Nanobody design against Rpo5

The target is DNA-directed RNA polymerase subunit Rpo5: MDGGKVVDVRKHVFVPEFRVLNDEEKKRILDKYNATEEQFPKIKRKDPMIAELNLKPGTLVEIVRDSPTAGKSVYYRVVIR

The starting nanobody, numbered sequentially along the chain, is: QVQLVESGGGLVQAGGSLRLSCAASGFTLSADFVYWYRQAPGKEREWVAAIDVRTGRTRYADSVKGRFTISRDNAKNTVYLQMNSLKPEDTAVYYCNVKDLEDIFDDADYWGQGTQVTVSA

The two are predicted to dock like this:
Amino acid sequence: MDGGKVVDVRKHVFVPEFRVLNDEEKKRILDKYNATEEQFPKIKRKDPMIAELNLKPGTLVEIVRDSPTAGKSVYYRVVIR
Amino acid sequence: QVQLVESGGGLVQAGGSLRLSCAASGFTLSADFVYWYRQAPGKEREWVAAIDVRTGRTRYADSVKGRFTISRDNAKNTVYLQMNSLKPEDTAVYYCNVKDLEDIFDDADYWGQGTQVTVSA
Repeated sequence: MDGGKVVDVRKHVFVPEFRVLNDEEKKRILDKYNATEEQFPKIKRKDPMIAELNLKPGTLVEIVRDSPTAGKSVYYRVVIR
Repeated sequence: QVQLVESGGGLVQAGGSLRLSCAASGFTLSADFVYWYRQAPGKEREWVAAIDVRTGRTRYADSVKGRFTISRDNAKNTVYLQMNSLKPEDTAVYYCNVKDLEDIFDDADYWGQGTQVTVSA
């Protein structure tokens, strides 16, 4: 499964593919990058990777990528209709 | 130059199998989302299967669950779609699609040219 509330997340055995940010977290990210919602790439709410989460438009999704040489990179997508 | 090349399509009788390949060049499939879509004549393109290359998590459209399997071979920089128990309604051009993250404010959305699958009764 996608590893929802599985206990492994904190043990670094399983890394979630993405994290859904609440409104306060979203505001902090926008402030951190001095950015507007429109500047982030988009993902449709019906995208197969997120459709089951039933996210509302405007929700910010955080995606973490692992690199063998650079460690972690963090990316964001704004949910749209 | 970035390219996605699908292959493995062809003509097959109902009940048969085909294995499609989507080979990436010009970038490495290491943390991308890879999707298979198909489009039959006169119909809108529909999603078939998806894989998160980083985690191996897969998703399938209800119409293909249990018959199709998406997989990856990171050493060959390739994603596969194994299609079993094929039906005439699976007839379509199959496209692979990669959403490749460029940086925090940009991404790239790559599509292959498609490969024809024809399933005869």

All structures and binding changes here are computed predictions, not measurements.

Round 1 changes the binder's Asp52 to Tyr, Arg57 to Leu and Leu101 to Phe. Predicted binding moves sharply upward, and this design becomes the template. In CDR2, Tyr52 removes a like-charge pairing with target Glu17, packs against target Phe18 and Ile63, and hydrogen-bonds to the target's Val64 backbone. Leu57 trades salt bridges for contact with target Phe18 and Met49. In CDR3, Phe101 newly reaches target Pro41, Ile63, Tyr76 and Arg77. Better nonpolar coverage probably helps, though no single replacement can be credited.

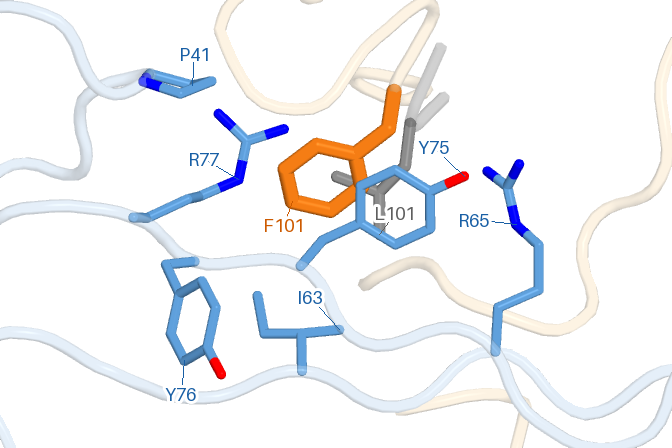
Leu101 to Phe, with the old side chain gray, the new one orange and target residues, including Ile63 and Tyr75, blue. Here and below, any dashes link polar atoms that lie close in one sampled model; only those that persist from model to model count as bonds in the text.

Round 2 tries Tyr35 to Phe, Tyr52 to Ile and Lys99 to Arg. These severely compromise predicted affinity, leaving no reliable pose. The template's tyrosines hydrogen-bond to target Asp47 and the Val64 backbone, which neither substitute side chain can do.

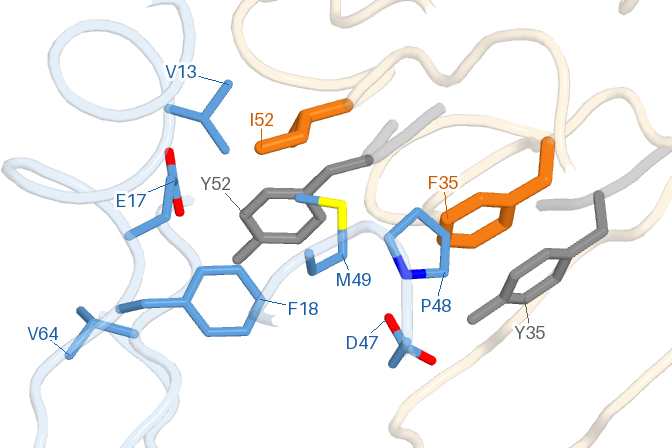
Tyr52 to Ile and Tyr35 to Phe, with target Asp47 and Val64.

Round 3 introduces Tyr35 to Lys, Tyr52 to Glu and Ile104 to Leu. The result is a steep predicted decline, with no dependable pose. Both rings disappear, and Glu52 may restore repulsion with target Glu17. Leucine might also disturb Ile104's fit against target Tyr33 and Tyr76.

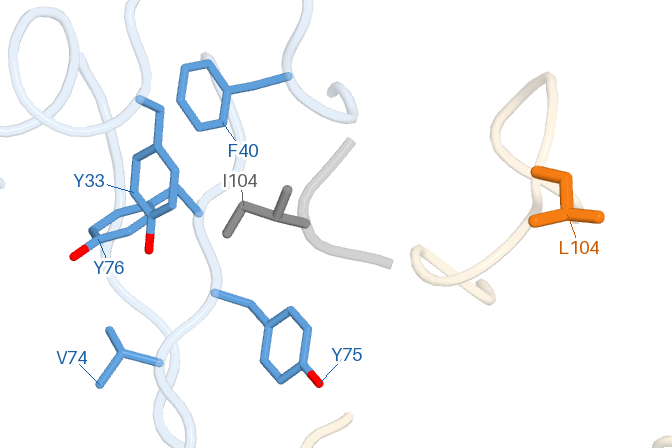
Ile104 to Leu, laid onto the template's pose, with target Tyr33, Phe40 and Tyr76.

Carrying Leu29 to Ile, Arg54 to Ala and Asp103 to Asn, the round 4 binder is predicted to attach more firmly and becomes the template. Ala54 in CDR2 keeps contact with target Val64 but gives up a salt bridge to target Asp66, while the other two positions hardly engage. Binder Thr28 gains contact with target Pro68, and binder Asp100 takes over Lys99's backbone hydrogen bond to target Arg77. These shifts do not clearly explain the gain.

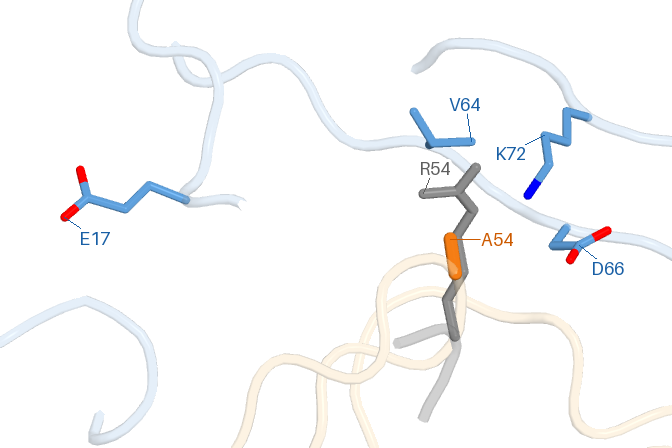
Arg54 to Ala, with target Val64 and Asp66.

After Arg59 to Glu, Asp100 to Ser and Phe101 to Leu in round 5, modelled binding falls far below the template's, and the pose is uncertain. The first two replacements remove salt bridges to target Glu52 and Arg65, and Glu59 may repel the former. Leucine also offers less packing surface than Phe101.

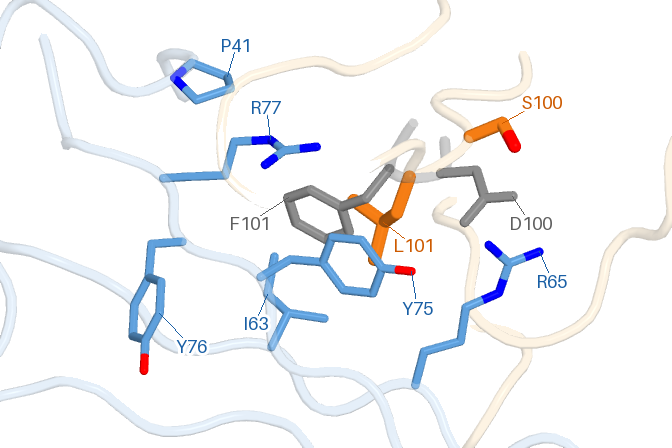
Phe101 to Leu and Asp100 to Ser, with target Arg65, Tyr75 and Arg77.

In round 6, Ala31 to Asn, Lys99 to Asn and Asp106 to Thr greatly reduce predicted affinity. All three original residues only graze the target. Asn31 adds a hydrogen bond to target Tyr75, but its CDR1 neighbours Thr28 and Ser30 release target Pro68 and Asp66, perhaps a poor exchange.

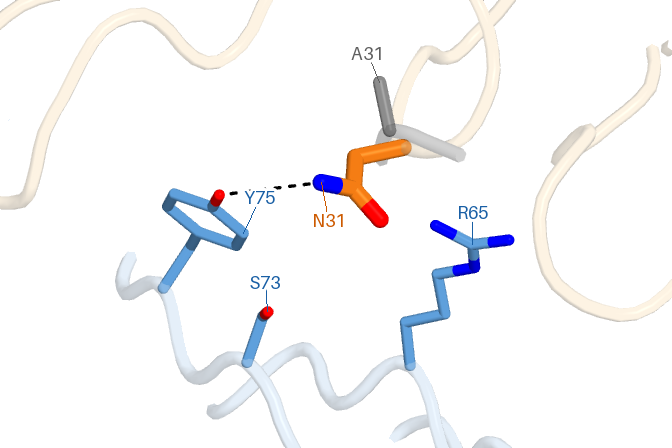
Ala31 to Asn, with target Arg65 and Tyr75.

Round 7 combines Ala31 to Asn, Asp32 to Ser and Asp106 to Thr, giving a predicted decline, though a milder one than in round 6. Asn31 again bonds to target Tyr75, but Ser32 loses the aspartate's salt bridge to target Arg77 and its contact with target Ile63.

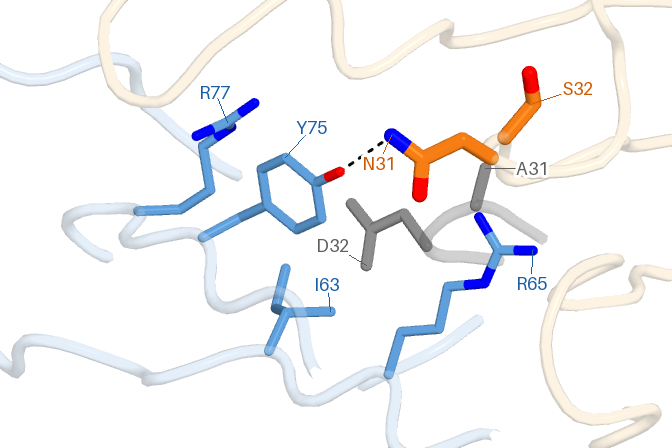
Ala31 to Asn and Asp32 to Ser, with target Tyr75 and Arg77.

With Asp32 to Asn, Arg59 to Leu and Phe105 to Leu, the round 8 binder is expected to attach far less firmly and cannot be placed reliably. Neutral side chains cannot keep the salt bridges to target Arg77 and Glu52, and the ring that lies against target Phe40 is gone.

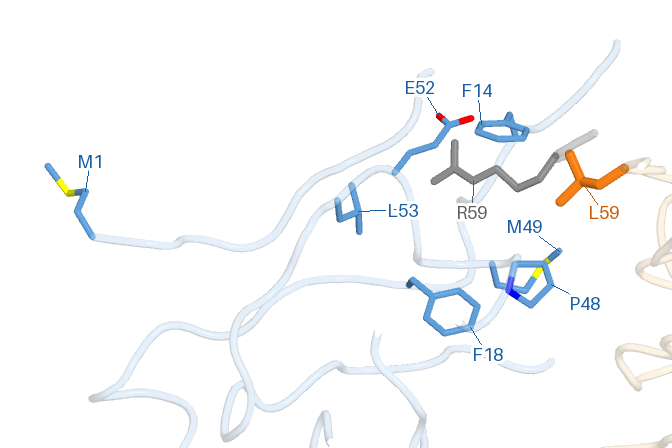
Arg59 to Leu, with target Met49 and Glu52.

Round 9 changes Thr28 to Ser, Phe105 to Tyr and Asp106 to Gly, and computed binding moves steeply downward. Ser28 loses target Pro68. Where Phe105 rests on target Ala35, Gln39 and Phe40, Tyr105 only brushes target Pro41, suggesting that the added hydroxyl or the flexible glycine unsettles the loop.

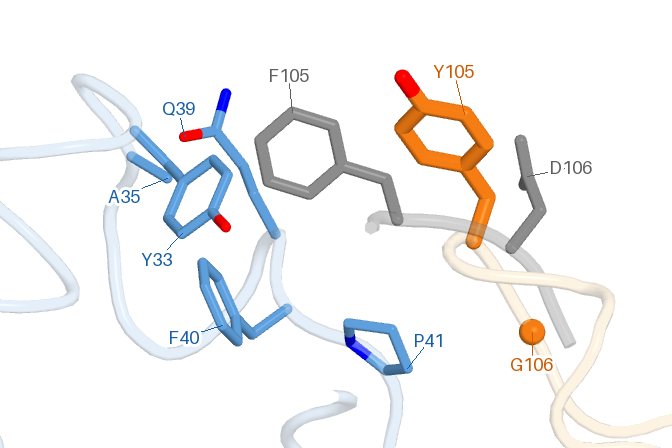
Phe105 to Tyr and Asp106 to Gly, with target Phe40 and Pro41.

In round 10, Ser30 to Glu, Phe33 to Tyr and Phe105 to Leu badly weaken predicted affinity, and no trustworthy pose emerges. Binder Phe33 sits among target Phe18, Ile43, Met49 and Ile63, a nonpolar patch where burying a hydroxyl could be costly. Ser30's hydrogen bond and Phe105's packing are also at risk.

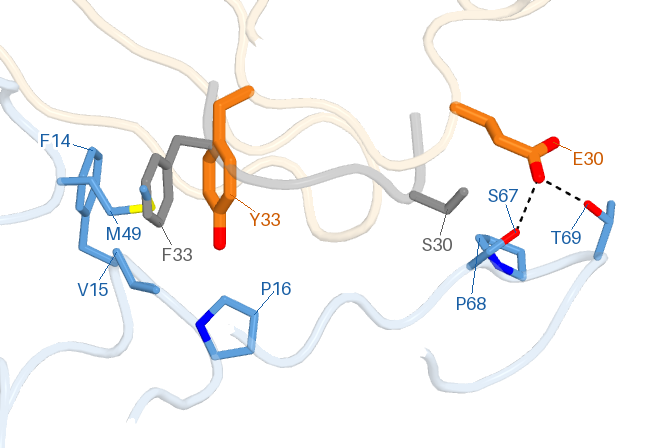
Phe33 to Tyr and Ser30 to Glu, with target Met49 and Pro68.

Round 11 introduces Ala31 to Thr, Tyr52 to Asn and Asp106 to Gly. What follows is a large predicted loss and an unresolved pose. Positions 31 and 106 make only glancing contact, but asparagine is probably too small and polar to cover target Phe18, Met49 and Ile63 as Tyr52 does.

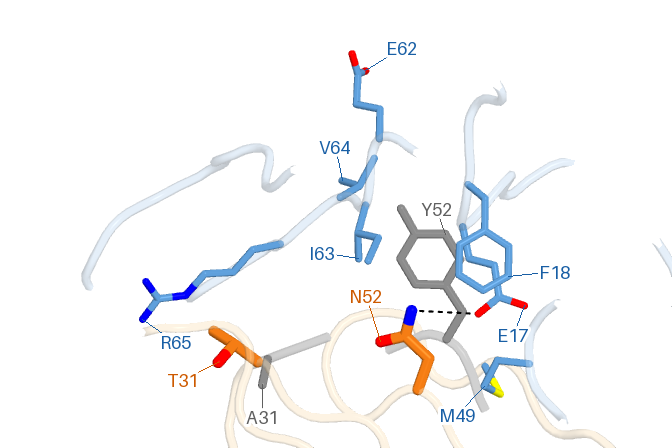
Tyr52 to Asn and Ala31 to Thr, with target Phe18, Ile63 and Val64.

Carrying Phe33 to Gln, Arg59 to Leu and Phe101 to Trp, the round 12 binder is predicted to hold far less firmly, without a credible pose. Glutamine brings polarity to the nonpolar patch, leucine cannot pair with target Glu52, and tryptophan may be too bulky for Phe101's site.

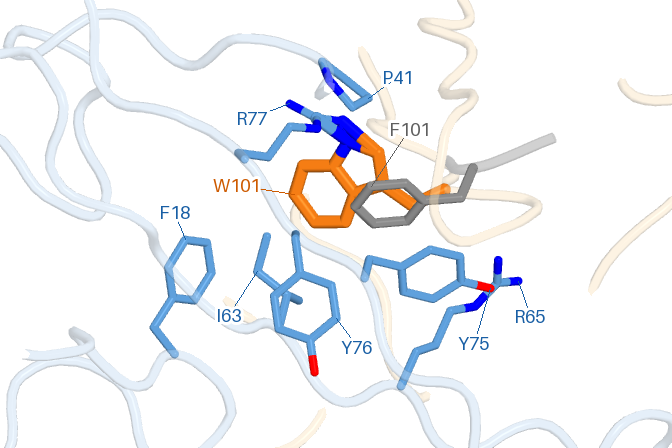
Phe101 to Trp, with target Pro41, Ile63 and Tyr75.

After Ser30 to Asp, Gly56 to Leu and Phe101 to Leu in round 13, modelled binding drops sharply. The pose shifts, and Asp30 swaps a hydrogen bond to the target's Asp66 backbone for a salt bridge to target Arg65. Leu56 finds no steady partner. Leu101 loses target Pro41, Arg65 and Tyr76, consistent with this site preferring phenylalanine.

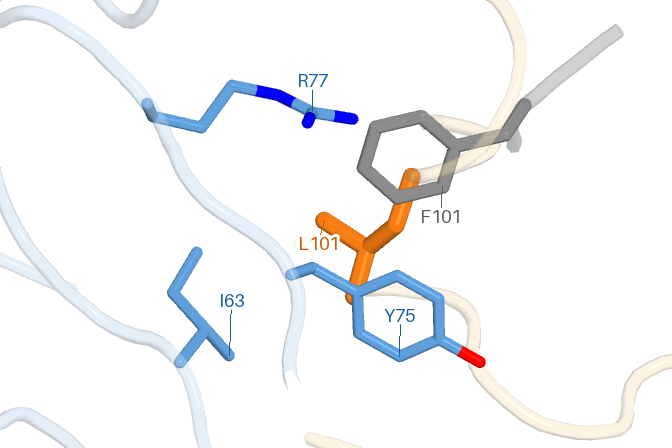
Phe101 to Leu, with the old binder laid onto the new pose beside target Ile63, Tyr75 and Arg77.

In round 14, Asp32 to Ser, Leu57 to Arg and Asn103 to Gly strongly compromise predicted affinity. Arg57 gains a salt bridge to target Glu52, but both it and Tyr52 are now off target Phe18, and Ser32 loses the bridge to target Arg77. Position 103 stays peripheral. The new charge pair apparently cannot offset the losses.

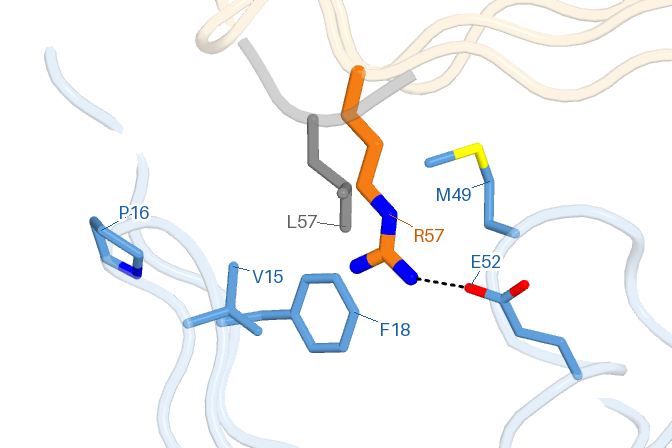
Leu57 to Arg, with target Phe18 and Glu52.

Round 15 brings Tyr35 to Val, Thr55 to Phe and Lys99 to Asn, and with them a large predicted decline and no settled pose. Valine cannot reproduce Tyr35's hydrogen bond to target Asp47. Thr55 only skims target Pro16, and a ring there may crowd the interface.

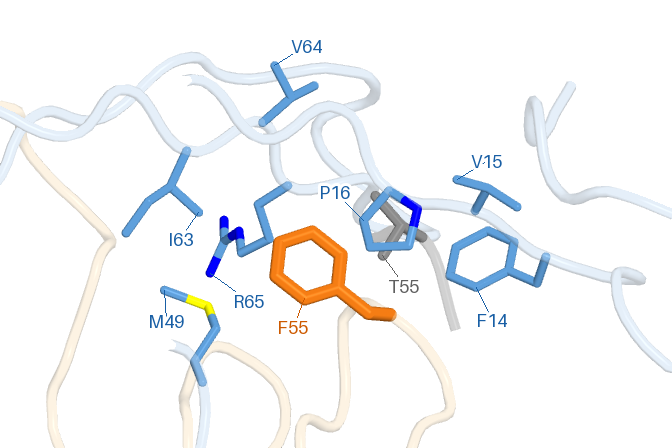
Thr55 to Phe, with target Val15 and Pro16.

With Ala31 to Asn, Asp32 to Ser and Leu57 to Arg, the round 16 binder is expected to attach much less firmly. Arg57 pairs with target Glu17 and Glu52, and Asn31 bonds to target Tyr75. As in round 14, new polar contacts seem not to repay losing Leu57's packing and Asp32's salt bridge.

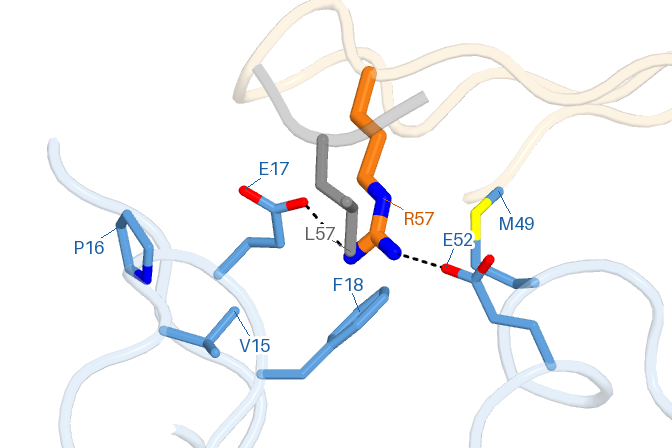
Leu57 to Arg, with target Glu17, Phe18 and Glu52.

Round 17 tries Tyr35 to Gly, Lys99 to Phe and Asp106 to Ile. Computed binding moves far downward, and the binder's placement is doubtful. Glycine removes the side chain that meets target Asp47 and Pro48, while the other replacements put hydrophobic groups at lightly engaged, possibly exposed positions.

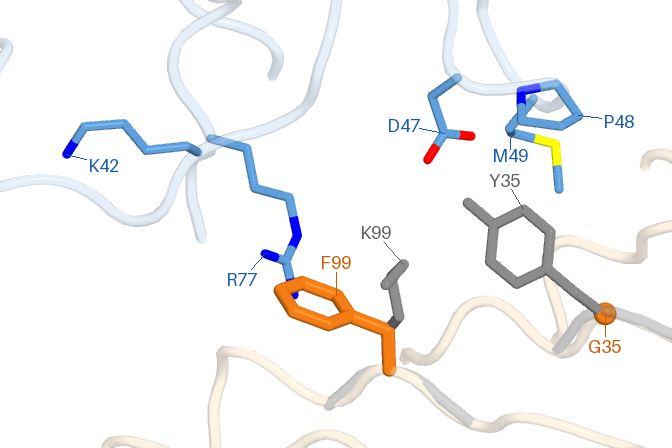
Lys99 to Phe and Tyr35 to Gly, laid onto the template's pose, with target Asp47, Pro48 and Arg77.

In round 18, Gly56 to Leu, Leu57 to Tyr and Asp106 to Gly cut predicted affinity heavily. Tyr57 leaves target Phe18 for Phe14, Val15 and Met49. Gly106 gains a backbone hydrogen bond to target Arg77, but binder Phe101 loses target Pro41. Leu56 makes no steady contact and may strain a turn that suits glycine.

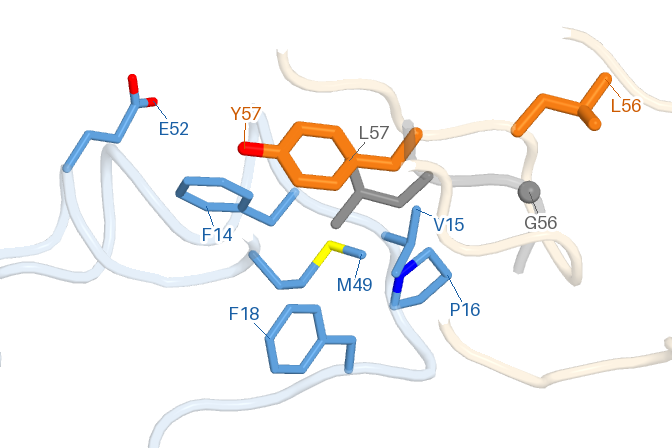
Leu57 to Tyr and Gly56 to Leu, with target Phe14, Val15 and Met49.

Round 19 introduces Gly56 to Asp, Leu57 to Tyr and Lys99 to Ile, yielding a steep decline in predicted binding. Tyr57 keeps target Phe18 and adds Val15, Pro16 and Met49, while neither Asp56 nor Ile99 engages. Binder Thr28, Ser30 and Ala54 lose their contacts, which may outweigh the broader packing.

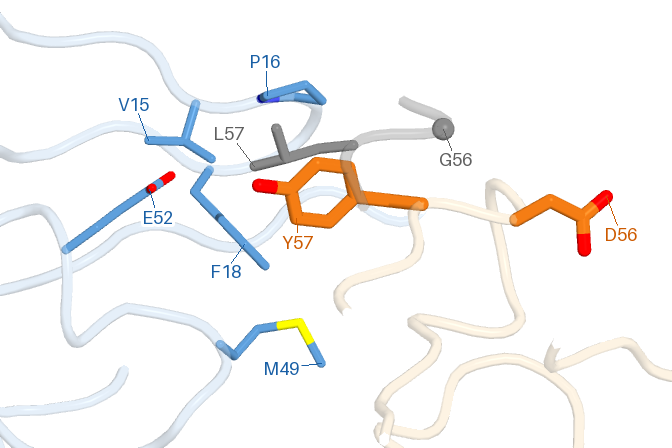
Leu57 to Tyr and Gly56 to Asp, with target Pro16, Phe18 and Met49.

The best design by prediction is the round 4 template, which carries Leu29 to Ile, Asp52 to Tyr, Arg54 to Ala, Arg57 to Leu, Leu101 to Phe and Asp103 to Asn: QVQLVESGGGLVQAGGSLRLSCAASGFTISADFVYWYRQAPGKEREWVAAIYVATGLTRYADSVKGRFTISRDNAKNTVYLQMNSLKPEDTAVYYCNVKDFENIFDDADYWGQGTQVTVSA

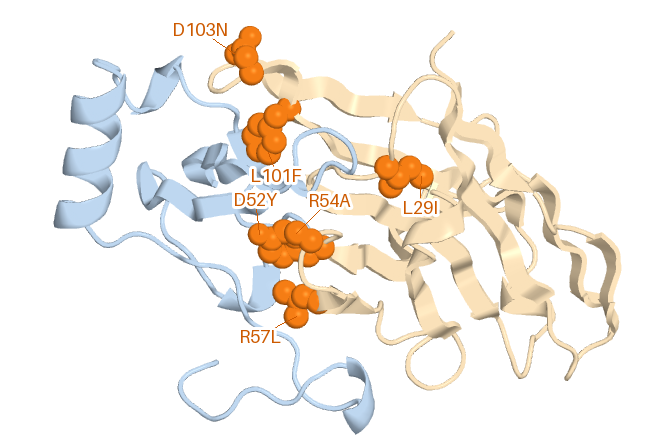
The final complex, with the target pale blue, the binder pale orange and side chains that differ from the start as orange spheres.

The predictions favor a binder that covers the target's nonpolar Phe18, Met49 and Ile63 with Phe33, Tyr52 and Leu57, and sets hydrophobic Phe101, Ile104 and Phe105 against the target surface around Phe40, Tyr75 and Tyr76. Around this core they favor hydrogen bonds from binder Tyr35 and Ser30, and salt bridges from Arg59 to target Glu52, Asp100 to target Arg65, and Asp32 and Asp107 to target Arg77.

They disfavor designs that shrink the interface rings or make them more polar, neutralize Asp32 or Arg59, replace Gly56, or gain polar contacts at the expense of existing packing. Because every round changes several residues together, each single-position preference remains an inference.